# A minibinder for an S4 domain protein from Thermotogales

A lone tryptophan, in a loop near the end of the chain, offered the broadest hydrophobic side chain at this site. It belonged to the target, an RNA-binding S4 domain-containing protein from Thermotogales, whose sequence here may represent a single domain.

Target: MRIDKFLKLSGLIKRRKVSQEMIKAKMVKRNGITLKAGSRISEGDVLEIEFYNKRLKIRVKNLDPKKPEYEVLEETRVWSDSP

Starting binder, 69 residues: QRELFALIDALKKGEIDSVTIELPGKTLNVIKRKVKALKEIFEERGVEIAYVRKENGKYYLTAVYDPNQ

Co-folded model of the target and the binder:
Amino acid sequence: MRIDKFLKLSGLIKRRKVSQEMIKAKMVKRNGITLKAGSRISEGDVLEIEFYNKRLKIRVKNLDPKKPEYEVLEETRVWSDSP
Amino acid sequence: QRELFALIDALKKGEIDSVTIELPGKTLNVIKRKVKALKEIFEERGVEIAYVRKENGKYYLTAVYDPNQ
Repeated sequence: MRIDKFLKLSGLIKRRKVSQEMIKAKMVKRNGITLKAGSRISEGDVLEIEFYNKRLKIRVKNLDPKKPEYEVLEETRVWSDSP
Repeated sequence: QRELFALIDALKKGEIDSVTIELPGKTLNVIKRKVKALKEIFEERGVEIAYVRKENGKYYLTAVYDPNQ
């Protein structure tokens, strides 16, 4: 499954325009390697996503063609009132 | 601010693909406040923040509009 399709169908990045801009900006990586929009991912892959307000590390659980699933491994808040 | 709304209008009309704004400030707290203020303005108009990037000690925010909301 292509990374941009995965991000949309899994609900991680619902807007295609947002995912395309983030991928172009090198905000999506697999094992420290920047992915491109046409990059394909596999079940078990560990992805790192740099949102504007948080960093997520996720594992691809399955690639269901309608709703692929993921497991959140790590979440770090970047913009918080507390710290 | 009037320049920001003109950029948002151009973005929603499809005249530009994205808006990139330099975030003024010397500290993360100042940067965070500006991001929060921009987020509120953008959300009211259906615009989404794609990412914030640090380059050469300065912070830049990039926002997009997806008409297929």

Nothing was measured: the structures were modelled, and each mutation was judged by a computed rating of the interface.

The binder's second helix and neighbouring strands met target W79 and Y52. Its sheet lay against the target helix bearing V18, E21 and A25, and its tail reached target R15, R16 and K17. Each variant was compared with its parent, the best design up to that point.

## The sheet and the tryptophan

The first variant combined A50H and Y51R in the binder's second strand. A50 had grazed target V18, E21, M22 and Y52, while Y51 had rested on E21, A25 and M27. The variant scored level with the parent, which was retained. The binder adopted a different pose, with neither new residue in steady contact, so the tie said little about what the original pose could tolerate.

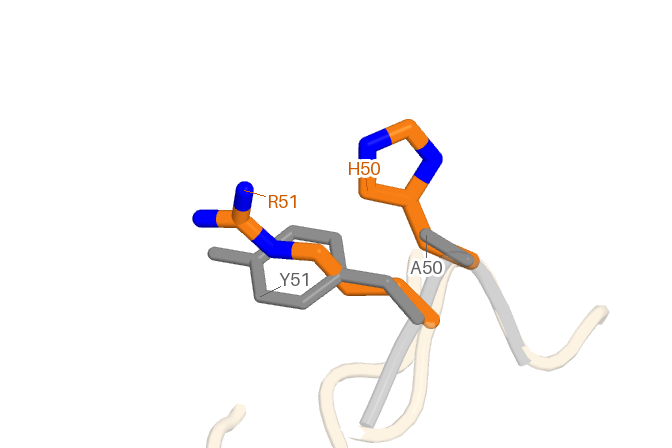
Y51R and A50H, with the old binder laid onto the new pose, old side chains gray and new ones orange; target residues, blue in these close-ups, are too distant to be drawn. Only one of the repeated predictions is pictured each time, with dashes for its possible hydrogen bonds; the description keeps to bonds found in a majority of the models.

K32R exchanged one positive side chain for another in the binder's second helix, where the lysine had lain against target W79. Predicted binding was essentially unchanged, and the mutation was not kept. Arginine met the same ring, probably because both residues can lay a long, charge-tipped chain along an aromatic face.

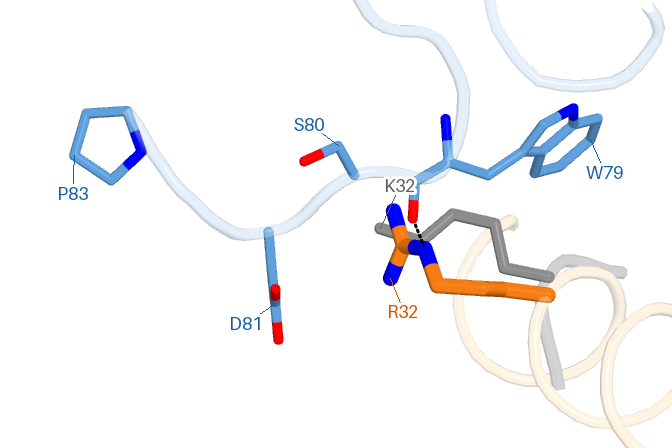
K32R beside target W79, S80 and D81.

One helical turn away, L28R replaced a binder leucine that only brushed target W79. This variant scored about the same as the parent and was set aside. The arginine did settle against the tryptophan, but the added contact brought no evident benefit.

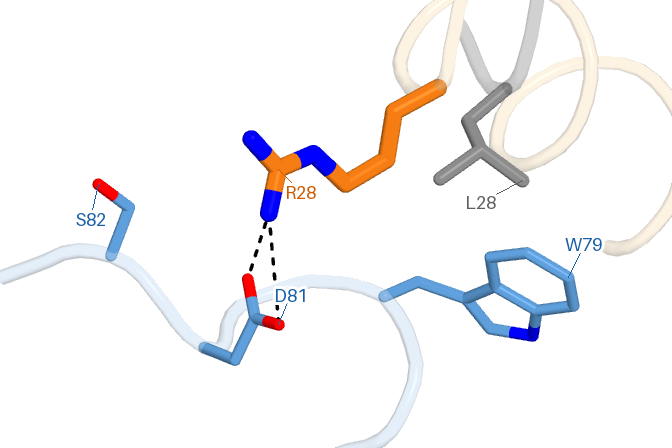
L28R with target W79, D81 and S82.

S18A removed a hydroxyl from a binder loop residue at the fringe of target E21. The prediction hardly moved, and the parent stayed. Alanine made the same glancing contact, suggesting that the hydroxyl had contributed little.

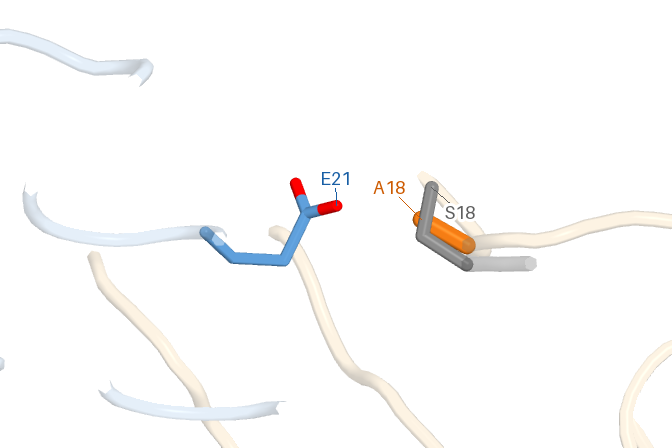
S18A near target E21.

A50N placed an amide where the binder's alanine had lightly touched target V18, E21, M22 and Y52. The variant was predicted to bind far more weakly and was discarded. No reliable pose emerged. A larger polar group may have been hard to fit into this close, partly hydrophobic space; histidine here had likewise been accompanied by loss of the original pose, though alongside another mutation.

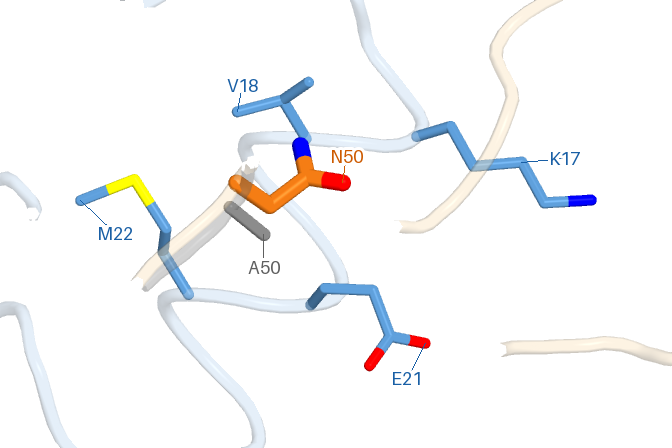
A50N laid onto the parent's pose, among target K17, V18, E21 and M22.

## The basic patch and the aromatic pair

Y51R was next paired with D66K. Binder Y51 had covered target E21, A25 and M27, and D66 had nestled against R15 and K17 while hydrogen bonding to the backbone of R16. The pair scored on a par with the parent and was not adopted. The binder docked differently, and neither new side chain held a lasting contact. Lost aromatic packing or a positive charge facing the basic patch could each have displaced it.

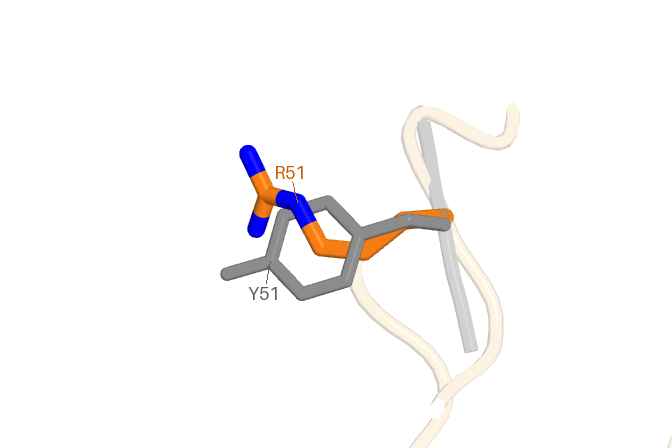
Y51R, with the old binder laid onto the new pose and no target residue near enough to be drawn.

D17K and L28Y altered two separate parts of the binder. Its D17 had formed a salt bridge with target K17, and L28 had skimmed target W79. This variant scored below the parent and was dropped. It could not be placed with confidence. Turning a salt bridge into a pair of like charges was a plausible cause, but the tyrosine's share could not be separated.

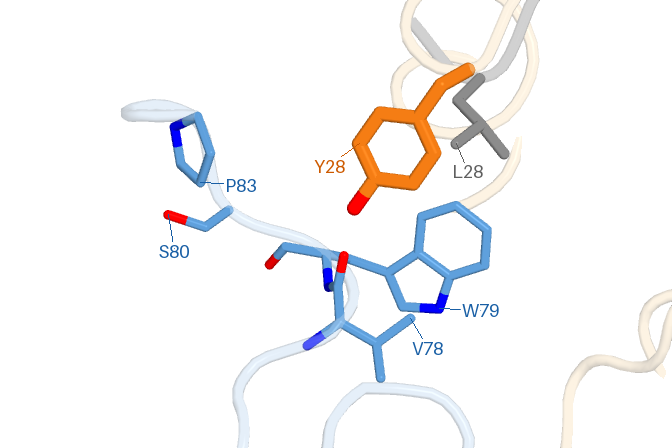
L28Y laid onto the parent's pose, near target V78, W79, S80 and P83.

K32R returned together with V52I, in the binder's second strand. Both original residues had leaned on target W79. The variant was predicted to bind more tightly and became the parent. R32 now touched target S80 as well as W79, and I52 reached both target Y52 and W79. Since K32R alone had been neutral, isoleucine's extra carbon probably helped by filling space between the rings, although V52I was never tried alone and the two mutations may have cooperated.

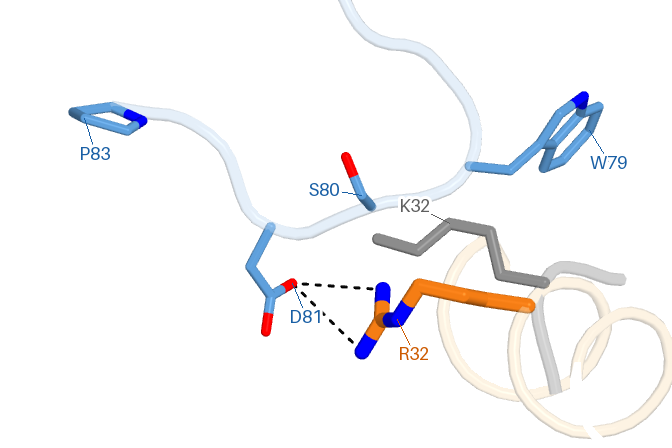
K32R against target W79, S80 and D81.

D66Q neutralized the binder aspartate that sat against target R15 and K17 and, in this parent, hydrogen bonded to the backbone of R16 and K17. Weaker binding was predicted, so the aspartate stayed. Glutamine preserved those contacts, while a hydrogen bond to target R15 passed from binder Q69 to N68. The likeliest loss was the negative charge, which complemented three consecutive basic residues.

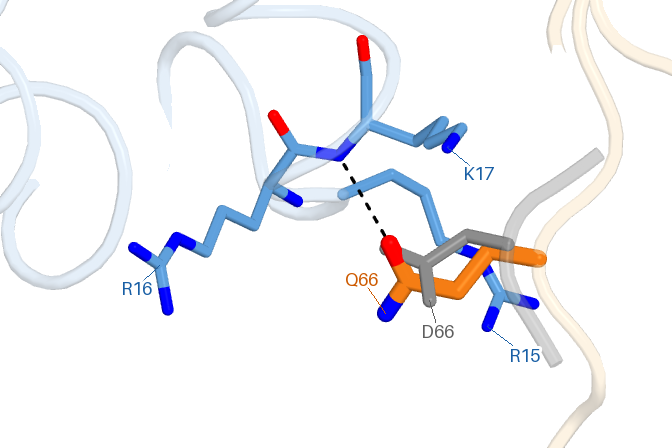
D66Q beside target R15, R16 and K17.

R32V and V64R exchanged side chain types between two binder positions. R32 had lain on target W79 and S80, and V64, in the third strand, on K17, V18 and E21. The result scored below the parent and was rejected. The pose changed, leaving both new residues without a stable partner. Valine may have been too short to reach the tryptophan, or arginine too bulky and positive beside target K17.

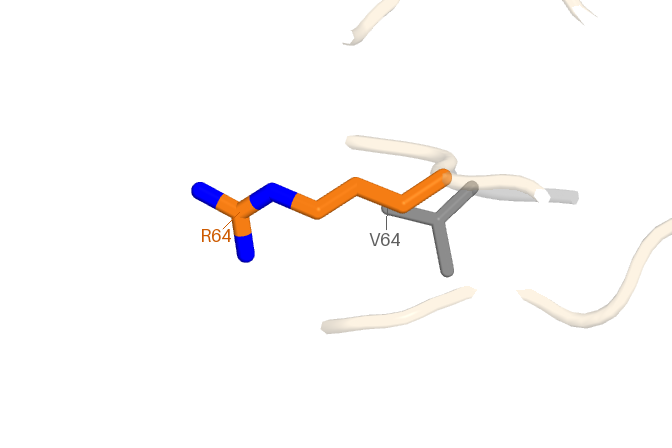
V64R, with the old binder laid onto the new pose and no target residue within drawing range.

## The rim of the tryptophan loop

L28R was tried again, in a parent whose L28 now made fuller contact with target W79. This time it scored above the parent and was carried forward. Arginine also lay on W79, so the contacts alone did not explain the gain. With R32 and I52 present, it may have been better placed for a cation–π interaction, the attraction between a positive charge and an aromatic face.

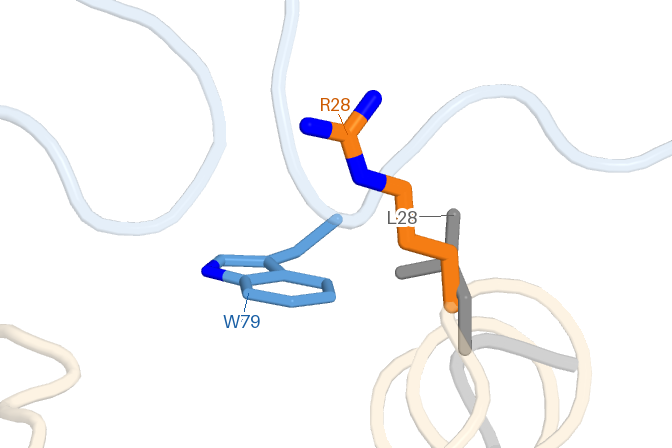
L28R against target W79.

R32K and R53K turned two binder arginines into lysines. R32 had rested on target W79, and R53 had touched target A25 and hydrogen bonded to its backbone. No clear difference in binding was predicted, and the arginines remained. K32 kept W79 and added a salt bridge to target D81, while K53 kept the backbone bond and shifted its packing to target M27. Binder E48 also gained packing against target R15. Either basic residue seemed serviceable, and a new salt bridge did not guarantee a better score.

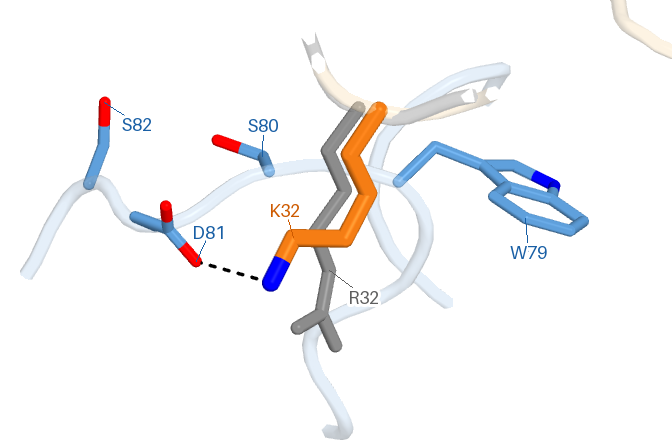
R32K with target W79, S80, D81 and S82.

## The strands and the target helix

E48D shortened an acidic side chain in the binder's second strand by one methylene. The glutamate had formed a salt bridge with target R15 and touched V18. The variant was predicted to bind far more tightly and took over as parent. Aspartate kept both interactions, and elsewhere binder V35 gained contact with target W79, and binder A50 with target E21. The shorter, less flexible chain may have let the surfaces sit closer without giving up the charge pair.

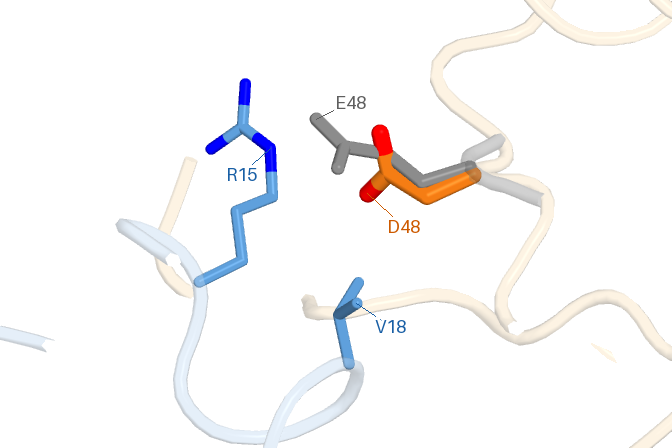
E48D with target R15 and V18.

V64R was then combined with Y65F. Binder V64 had fitted against target K17, V18 and E21, whereas Y65 had only grazed K17. The variant scored far below the parent and was abandoned. Its pose was uncertain. Both variants containing V64R had now lost the parent's pose, which cast suspicion on the arginine, though neither isolated it.

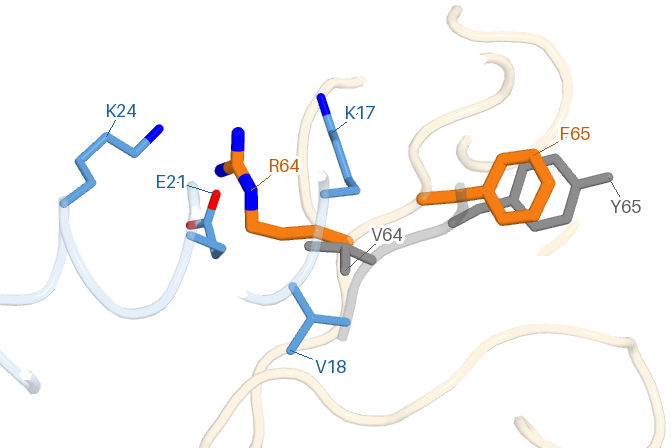
V64R and Y65F laid onto the parent's pose, near target K17, V18, E21 and K24.

R28W and V35F put aromatic rings into the binder's second helix. R28 had lain along target W79, and V35 against both Y52 and W79. Much weaker binding was predicted, and the parent stood. No dependable arrangement was found. Either ring could have crowded the target's own aromatic residues, and R28W also removed a charge that had appeared useful.

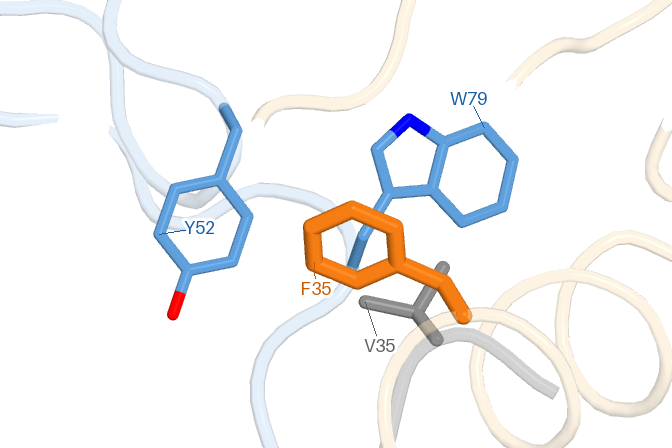
V35F laid onto the parent's pose, beside target Y52 and W79.

Y51V and D66Y shrank one binder side chain and enlarged another. Y51 had spanned target E21, A25 and M27, while D66 had engaged R15, K17 and the backbone of R16 and K17. This pair scored far below the parent and was not kept. Its placement on the target was unresolved. Valine probably covered less surface and tyrosine lacked aspartate's charge, but their effects could not be told apart.

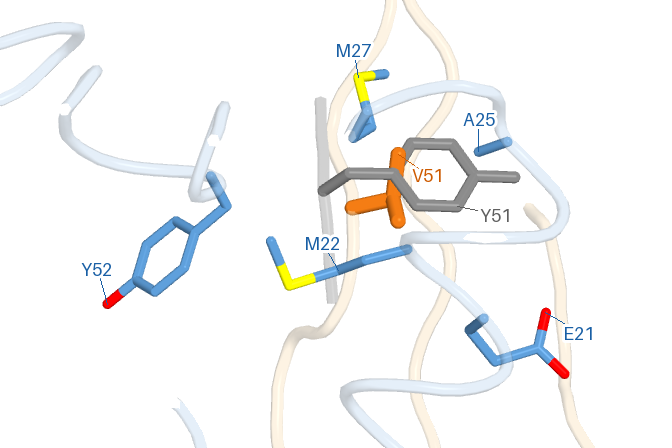
Y51V with target E21, M22, A25, M27 and Y52.

## The interface as a whole

The best design carried L28R, K32R, E48D and V52I. It scored far above the starting binder, with a confidently predicted interface.

Final binder: QRELFALIDALKKGEIDSVTIELPGKTRNVIRRKVKALKEIFEERGVDIAYIRKENGKYYLTAVYDPNQ

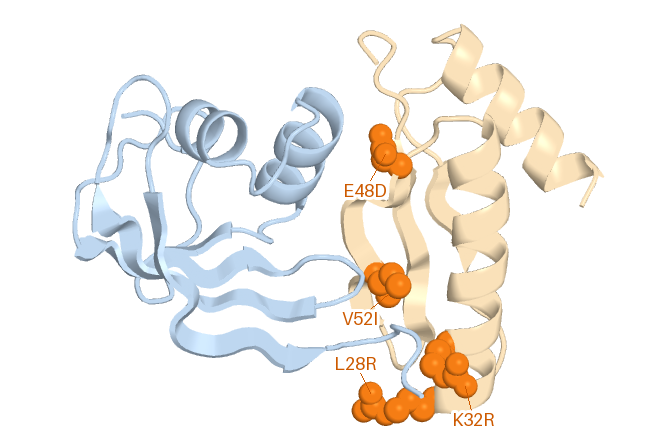
The final complex, with the target pale blue, the binder pale orange and the side chains that differ from the start as orange spheres.

Around target W79 and Y52, the predictions favored aliphatic packing edged by long basic side chains. Binder I31, V35, I49 and I52, joined by Y59, supplied the packing, with arginine at 28 and arginine or lysine at 32. Variants adding aromatic rings at 28 or 35 scored lower, though always with a second mutation present.

Along the target helix, the favored designs kept small residues at binder positions 50 and 64, tyrosine at 51, and a basic residue at 53 bonded to the backbone of target A25. Every variant that changed 50, 51 or 64 either moved or lost a confident pose.

At target R15, R16 and K17, the predictions favored short acidic side chains, with aspartate at binder positions 48 and 66. They argued against removing that negative charge, and more tentatively against bringing positive charge toward this patch from binder positions 17 or 64.